The target is a DUF86 domain-containing protein from Eubacteriales.

Target sequence: MPRIEDSERDINIISHILDYCRDIETTHAEFSRSKEKFFLTRTYQNAVGMCVLQIGELVKHLSPAFTKAHPSIDWRSAARARDIYAHHYGRMDFEIAWETATTVIDELTAFCEEYLS

Starting nanobody, numbered sequentially rather than by an antibody scheme: EVQLVESGGGLVQPGGSLRLSCAASGFIFYRYPMSWVRQAPGKGLEWVSYISAGGGTINYADSVKGRFTISRDNSKNTLYLQMNSLRAEDTASYYCARVSYVTGKPSVWGQGTLVTVSS

Predicted structure:
Amino acid sequence: MPRIEDSERDINIISHILDYCRDIETTHAEFSRSKEKFFLTRTYQNAVGMCVLQIGELVKHLSPAFTKAHPSIDWRSAARARDIYAHHYGRMDFEIAWETATTVIDELTAFCEEYLS
Amino acid sequence: EVQLVESGGGLVQPGGSLRLSCAASGFIFYRYPMSWVRQAPGKGLEWVSYISAGGGTINYADSVKGRFTISRDNSKNTLYLQMNSLRAEDTASYYCARVSYVTGKPSVWGQGTLVTVSS
């Protein structure tokens, strides 16, 4: 039987995703949202990466009904974002990591704020 | 206050071209997908085109594909609609709209700009 309380669980997950999105915004502000600083500064990369990993894990726990109802967000890309940051050893694709940290997170933040308002 | 202000409408002959602009203020423009929607006189609203926040995903109604081009300049907080090969049936008020991530539908609207296609 499908779980009756999936919408309540999904709301809680979205709230936690937003918290991490806001932490990323704070980190961007500390580094002036500079792509160049992101490429050069391991502390910037690690602070964003911690949040992205948590967001990706949370997205994986959203119900299929929820993600199907909200196709404006590419939930698969959001969930895969953790894989990008999990490859921190010397071969990190900084362009993709930056795109994730900016474009994907900006869209998620706007969605989460709207959904919970 | 969220504001969307359209401009660039007018009278044009069939086969002609117009470029519509939409100036956005009061919200973080680059975070939101945008759409153009139109309303012909005496008719309901018709979705025309969609562009994602970053501009990477673009969609058109079948009735305008190949003739209309949506674009945005996030540094200028401006949405555009280039309309080519205009036809009489394109006559409508054109509205710039911010798309809700939650509903996937337009949720905040401008005042509209009138496009009249007539000989």
């Amino acid at each position: 039987m499908p779980r009756i309380e999936d919408s309540e669980r999904d709301i809680n997950i979205i709230s936690h995703i937003l918290d991490y999105c806001r932490d990323i915004e704070t980190t961007h502000a500390e580094f002036s949202r500079s792509k160049e600083k992101f490429f050069l500064t391991r502390t910037y990369q690690n602070a964003v990466g911690m949040c992205v990993l948590q967001i990706g894990e949370l997205v994986k726990h959203l119900s299929p009904a929820f993600t199907k109802a909200h196709p404006s967000i590419d939930w698969r890309s959001a969930a895969r974002a953790r894989d990008i940051y999990a490859h921190h050893y010397g071969r990190m694709d900084f362009e993709i990591a930056w795109e994730t940290a900016t474009t994907v997170i900006d869209e998620l933040t706007a969605f989460c704020e709207e959904y919970l308002s | 206050e969220v504001q969307l202000v359209e401009s660039g409408g007018g009278l044009v002959q069939p086969g002609g071209s117009l470029r519509l602009s939409c100036a956005a203020s009061g919200f973080i423009f680059y975070r939101y997908p945008m759409s153009w929607v139109r309303q012909a006189p005496g008719k309901g609203l018709e979705w025309v085109s969609y562009i994602s926040a970053g501009g990477g995903t673009i969609n058109y109604a079948d009735s305008v594909k190949g003739r209309f081009t949506i674009s945005r300049d996030n540094s200028k907080n401006t949405l555009y609609l280039q309309m080519n090969s205009l036809r009489a049936e394109d006559t409508a008020s054109y509205y710039c709209a911010r798309v809700s991530y939650v509903t996937g539908k337009p949720s905040v609207w401008g005042q509209g700009t009138l496009v009249t296609v007539s000989s």

All structures and binding outcomes here are predictions drawn from a modelled interface, not measurements.

## Trial 1

The binder takes valine in place of Tyr32 in CDR1, with phenylalanine in place of Tyr101 and lysine in place of Val102 in CDR3. Predicted affinity falls sharply, and the starting design is kept. Previously, Tyr32 rests on target Ala110, Tyr101 on Ile73, Glu107, Ala110 and Phe111, and Val102 on Phe111, Glu114 and Tyr115. The variant has no reliable pose. A charged lysine may suit the aromatic patch poorly, but its effect is not isolated.

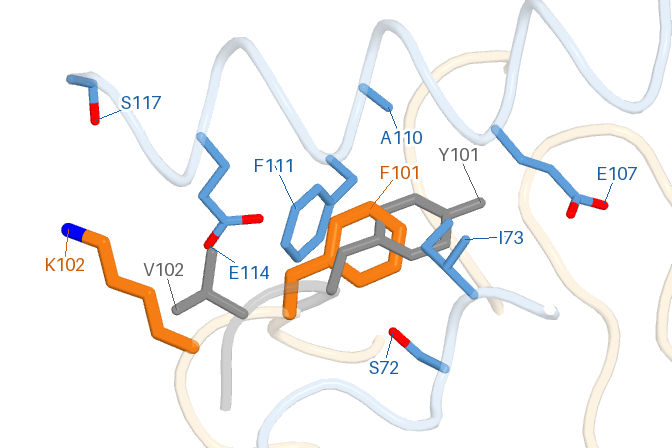
Phenylalanine in place of Tyr101 and lysine in place of Val102, with old side chains gray, new ones orange, and target residues including Ile73, Phe111 and Glu114 blue. Only one of the repeated predictions is pictured each time, with dashes for its possible hydrogen bonds; the discussion ignores those that don't recur across predictions.

## Trial 2

CDR3 receives isoleucine in place of Val99, methionine in place of Tyr101 and phenylalanine in place of Pro106. The calculation strongly favors this set, which becomes the best design so far. Met101 gives up target Ile73 but still lies against Glu107, Ala110 and Phe111, keeping the backbone hydrogen bond to Glu114. Ile99 grazes target Ser72, while Phe106, like the proline, has no lasting contact.

In CDR1, Tyr30 gains target Arg33, Pro33 gains Glu107, and Arg31 trades its salt bridge with Asp106 for one with Glu113. Flexible methionine may let the binder settle differently, though the edits share the credit here.

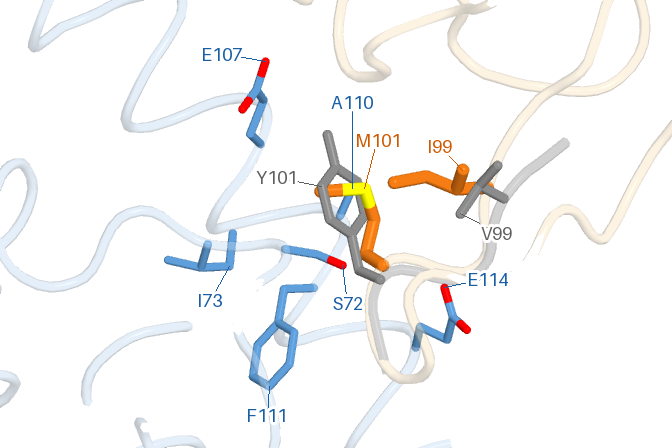
Methionine in place of Tyr101 and isoleucine in place of Val99, beside target Ser72, Glu107, Phe111 and Glu114.

## Trial 3

The only edit is tyrosine in place of binder Met101. It is predicted to be very harmful and is dropped. Methionine's packing on target Glu107, Ala110 and Phe111 gives way to an uncertain placement. Because this reverses just one of the preceding edits, it shows that methionine matters in this background, perhaps because a rigid ring adapts less well to the helix surface.

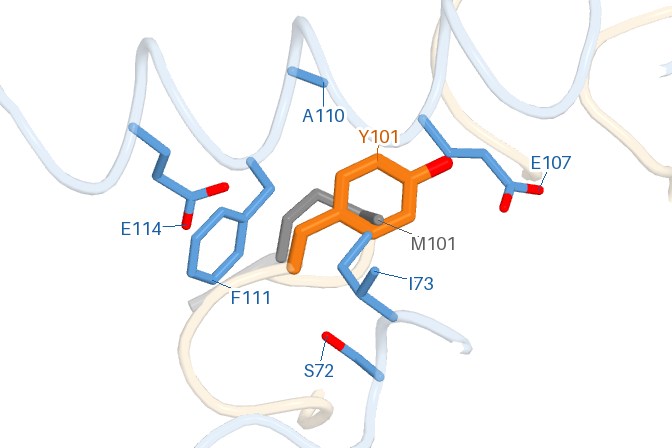
Tyrosine in place of Met101, near target Ile73, Glu107, Ala110 and Phe111.

## Trial 4

With valine in place of binder Met101, the variant is far inferior by the score, and methionine stays. No dependable pose emerges. Valine is nonpolar too, but short and branched near the backbone, so it probably cannot span target Glu107, Ala110 and Phe111 as methionine does.

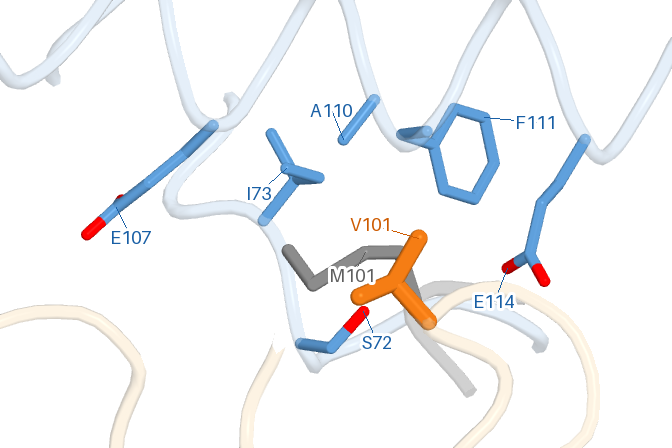
Valine in place of Met101, with target Glu107, Ala110, Phe111 and Glu114.

## Trial 5

This trial combines valine in place of Ile99, tyrosine in place of Met101 and glycine in place of Lys105, all in CDR3. The calculation heavily disfavors it, and nothing carries forward. Tyr101 keeps methionine's partners and adds target Ile73 and a backbone hydrogen bond to Ser72. Val99 loses its light touch on Ser72, and position 105 stays out of steady contact.

Meanwhile, binder Pro33 leaves target Glu107, and CDR2 loses the backbone hydrogen bonds from Ala53 to Glu107 and from Gly54 to Thr103. Local gains in CDR3 seem to come at the expense of the other loops.

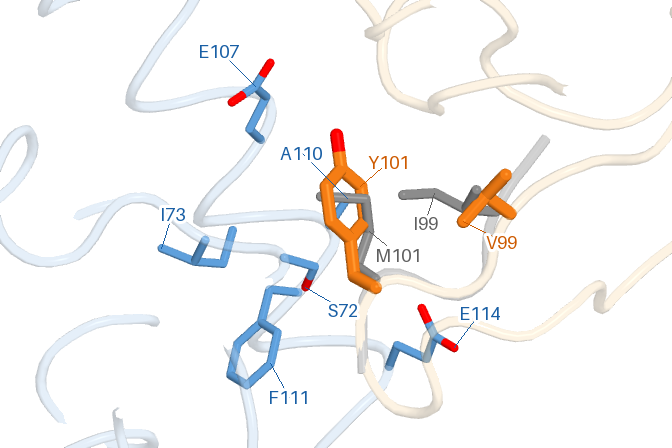
Tyrosine in place of Met101 and valine in place of Ile99, alongside target Ser72, Ile73, Glu107 and Glu114.

## Trial 6

The binder edits are isoleucine in place of Pro33, valine in place of Ser100 and alanine in place of Val102. Predicted affinity drops steeply, so they are set aside. Beforehand, Pro33 meets target Glu107, Ser100 hydrogen-bonds to Glu114, and Val102 covers Phe111, Glu114 and Tyr115 while its backbone bonds to His70. The variant cannot be placed reliably. Valine lacks serine's hydroxyl and alanine offers less nonpolar surface, so either could contribute, as could losing the proline.

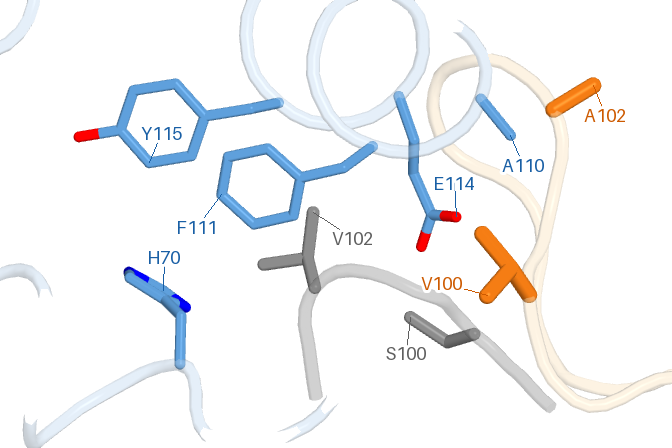
Alanine in place of Val102 and valine in place of Ser100, laid onto the earlier pose by target His70, Phe111, Glu114 and Tyr115.

## Trial 7

Here the binder has asparagine in place of Arg31, valine in place of Ile99 and lysine in place of Val102. The combination is predicted to be severely harmful and is not kept. Its pose is unresolved. Neutral asparagine cannot reproduce arginine's salt bridges to target Glu25 and Glu113, and lysine again brings charge to the position facing Phe111 and Tyr115. Both are plausible causes, neither tested alone.

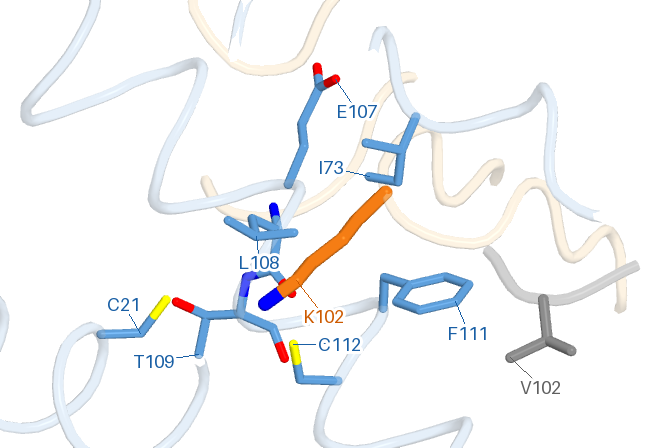
Lysine in place of Val102, superimposed on the earlier pose, with target Ile73, Leu108, Phe111 and Cys112.

## Trial 8

CDR1 takes phenylalanine in place of Tyr30. Predicted affinity rises, making this the best design so far. Both rings lie against target Arg33 and Asp106, so the contacts do not explain the gain. The hydroxyl appears dispensable for this packing.

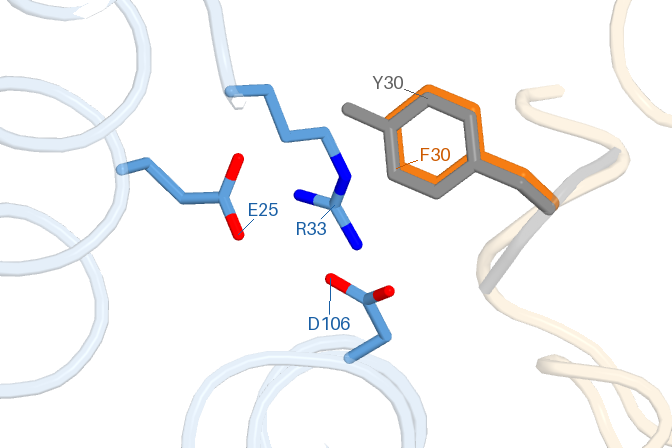
Phenylalanine in place of Tyr30, near target Glu25, Arg33 and Asp106.

## Trial 9

Alanine in place of Ile28 and tyrosine in place of Phe30 in CDR1 are joined by glutamate in place of Lys105 in CDR3. The variant is superior by the score and becomes the best design so far. The ring at binder position 30 keeps target Arg33 and Asp106, and positions 28 and 105 have no persistent contact before or after. The cause is therefore unclear. Since tyrosine alone ranked below phenylalanine, the benefit may come from the other edits.

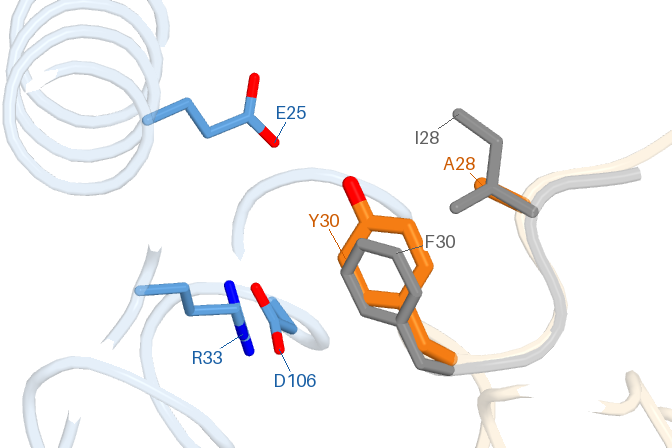
Tyrosine in place of Phe30 and alanine in place of Ile28, with target Glu25, Arg33 and Asp106.

## Trial 10

CDR3 now carries valine in place of Ile99, glutamate in place of Ser100 and isoleucine in place of Val102. These edits are strongly disfavored by the calculation and are discarded. No trustworthy pose remains. Ser100 had hydrogen-bonded to target Glu114, which a glutamate would be expected to repel. The changes at 99, near target Ser72, and at 102, against Phe111 and Tyr115, are chemically milder but may also count.

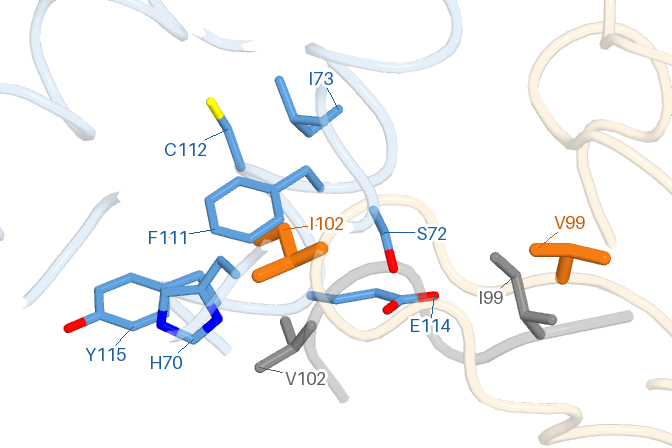
Isoleucine in place of Val102 and valine in place of Ile99, overlaid on the earlier pose with target His70, Ser72, Phe111 and Tyr115.

## Trial 11

Each binder loop changes, with glutamate in place of Tyr30, threonine in place of Ala53 and arginine in place of Met101. Predicted affinity falls a long way, leaving the best design so far unchanged. The model finds no convincing placement. Glutamate removes the ring beside target Arg33 and Asp106, threonine adds bulk where Ala53 meets Glu107, and arginine puts charge where methionine covers Ala110 and Phe111. Nearby acidic residues apparently do not ensure that an added arginine pays off.

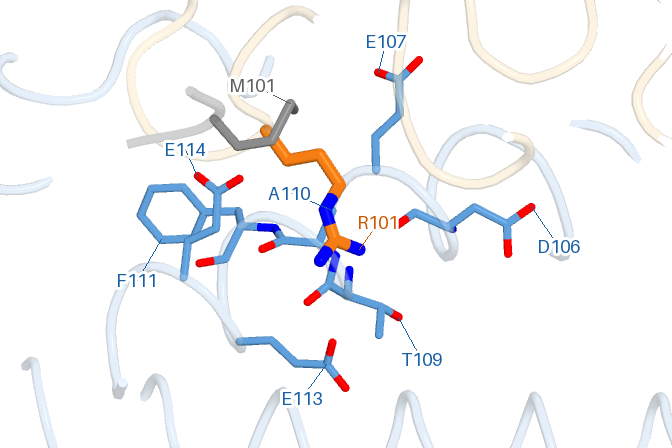
Arginine in place of Met101, modelled on the earlier pose among target Glu107, Ala110, Phe111 and Glu114.

## Trial 12

Phenylalanine in place of binder Met101 is tested alone. It is inferior by the score, and methionine is retained. The ring keeps target Glu107, Ala110 and Phe111 and reaches Ser72 and Ile73. The backbone gains a hydrogen bond to Ser72 and keeps the one to Glu114, but packing on Glu114 disappears. Binder Arg31 also picks up target Ala110. Broader contact brings no predicted advantage, which suggests that methionine's shape matters more than reach toward the target loop.

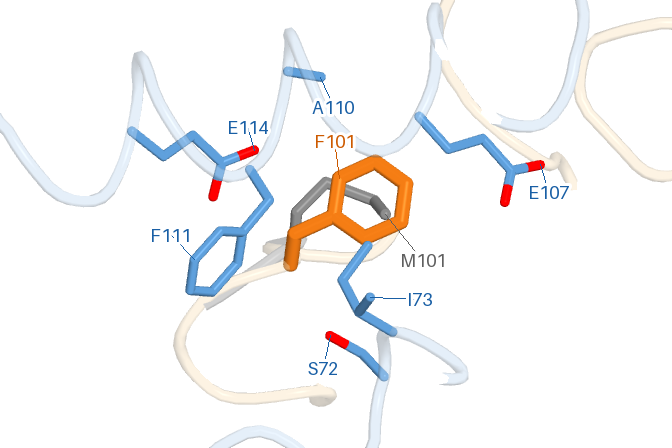
Phenylalanine in place of Met101, beside target Ser72, Ile73, Phe111 and Glu114.

## Trial 13

The single edit is valine in place of Pro33 in CDR1. It is predicted to do substantial harm and is not adopted. Valine still touches target Glu107, but binder Met101 no longer packs against Glu114. Proline's ring restricts the backbone, so it may hold the neighboring loops in an arrangement that valine does not preserve.

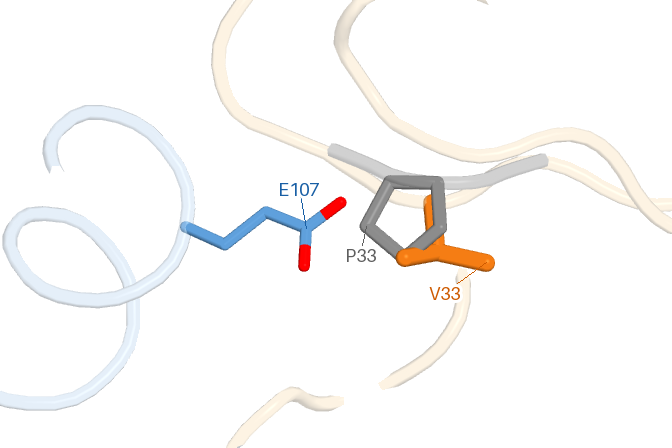
Valine in place of Pro33, next to target Glu107.

## Trial 14

The binder receives lysine in place of Ala53, tryptophan in place of Met101 and histidine in place of Gly104. The calculation disfavors the set by a wide margin, and it is dropped. All are enlargements: Ala53 had sat against target Glu107, Met101 along the same helix, and Gly104 just within reach of Ser72. Crowding is a reasonable inference, although the pose is too uncertain to locate a clash.

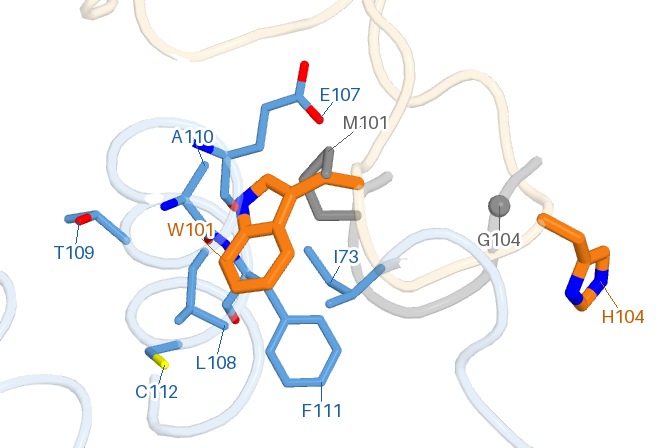
Tryptophan in place of Met101 and histidine in place of Gly104, laid onto the earlier pose with target Ile73, Glu107, Ala110 and Phe111.

## Trial 15

In CDR3, the edits are isoleucine in place of Arg98, phenylalanine in place of Ile99 and proline in place of Val102. The result is far inferior by the score and is not carried forward. It has no settled pose. Arg98 had brushed target Glu114, and Ile99 both Ser72 and Glu114. Proline lacks an amide hydrogen and constrains the loop, so it could disturb the backbone bond between position 102 and target His70, though the other edits may contribute.

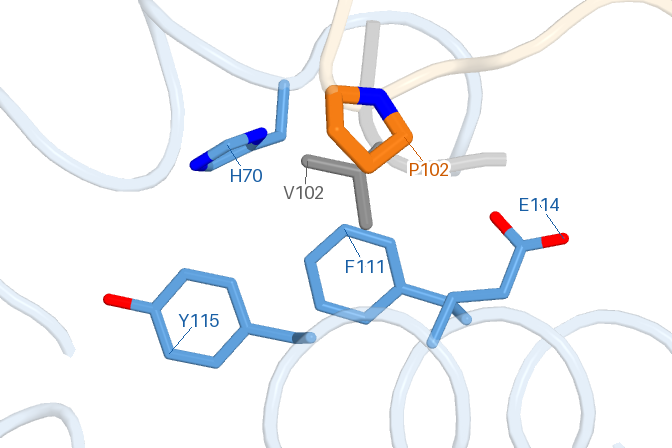
Proline in place of Val102, superimposed on the earlier pose near target His70, Phe111, Glu114 and Tyr115.

## Trial 16

Asparagine in place of Ser52 and serine in place of Gly54 in CDR2 accompany proline in place of Val102 in CDR3. Predicted affinity falls greatly, and the best design so far stands. Again the placement is unreliable. Ser52 had lightly touched target Thr103 and Glu107, and Gly54 had bonded to Thr103 through its backbone, an approach that larger residues might hinder. The recurring proline is also suspect, but is not tested by itself.

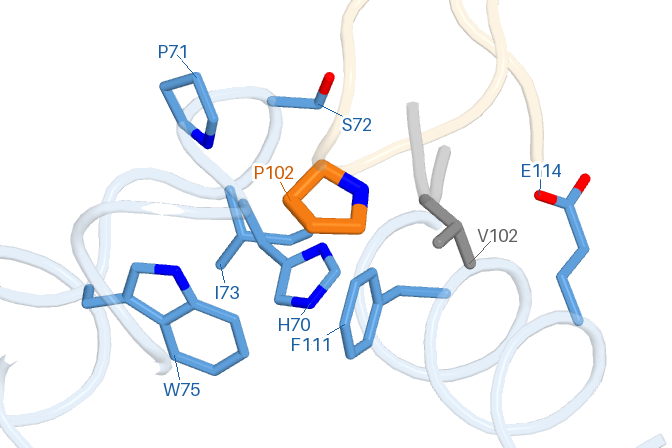
Proline in place of Val102, overlaid on the earlier pose with target His70, Ile73, Phe111 and Glu114.

## Trial 17

The binder takes alanine in place of Pro33, glycine in place of Ala53 and tyrosine in place of Met101. Together they are predicted to be harmful and are not kept. Ala33 and Gly53 both lose steady contact with target Glu107, including the backbone hydrogen bond from position 53. Tyr101 reaches target Ile73 and keeps its backbone bond to Glu114, but loses methionine's packing there. As in trial 5, tyrosine coincides with loss of the CDR1 and CDR2 contacts on Glu107, although here those positions are edited too.

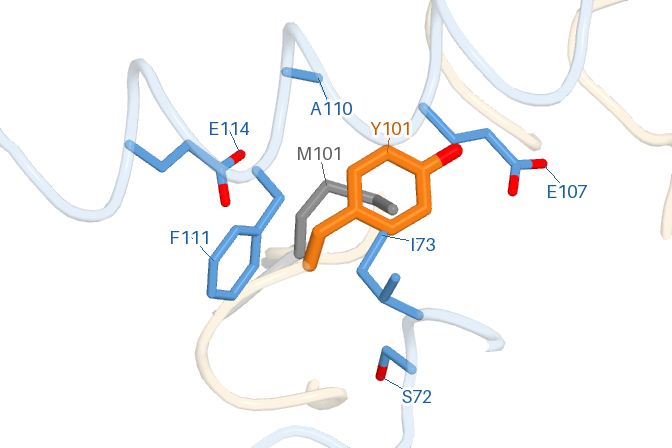
Tyrosine in place of Met101, with target Ile73, Glu107, Ala110 and Glu114.

## The design and its target

The best design overall comes from trial 9. It is far superior to the start by the score, and its predicted interface is confident. It carries alanine in place of Ile28, isoleucine in place of Val99, methionine in place of Tyr101, glutamate in place of Lys105 and phenylalanine in place of Pro106.

Final sequence: EVQLVESGGGLVQPGGSLRLSCAASGFAFYRYPMSWVRQAPGKGLEWVSYISAGGGTINYADSVKGRFTISRDNSKNTLYLQMNSLRAEDTASYYCARISMVTGEFSVWGQGTLVTVSS

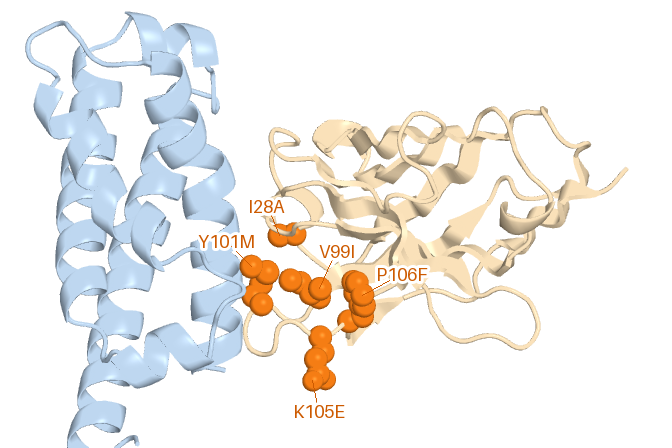
The whole final complex, with the target pale blue, the binder pale orange and side chains that differ from the start as orange spheres.

The predictions favor a binder that engages the target helix spanning Thr103 to Tyr115 with all three loops. In CDR3, the clearest preference is for long, flexible, nonpolar Met101 across target Glu107, Ala110, Phe111 and Glu114, since tyrosine, phenylalanine and valine each rank lower alone. Beside it, the favored design keeps small, polar Ser100 bonded to target Glu114, and compact Val102 against Phe111 and Tyr115 with its backbone bonded to His70.

In CDR1, the predictions favor Pro33 against target Glu107 and accept either aromatic ring tried at position 30, beside target Arg33 and Asp106. Positively charged Arg31 pairs with target Glu25 and Glu113, and Tyr32 covers Ala110. In CDR2, small Ala53 and Gly54 bring the backbone up to target Glu107 and Thr103.

The calculations argue most directly against replacing binder Met101 or Pro33. They also disfavor designs with charge at 100 to 102, proline at 102, more bulk at 52 to 54 or loss of Arg31, though those edits appear only in combinations. Extra contact with target Ser72 and Ile73 is not predicted to make up for a looser fit along the helix.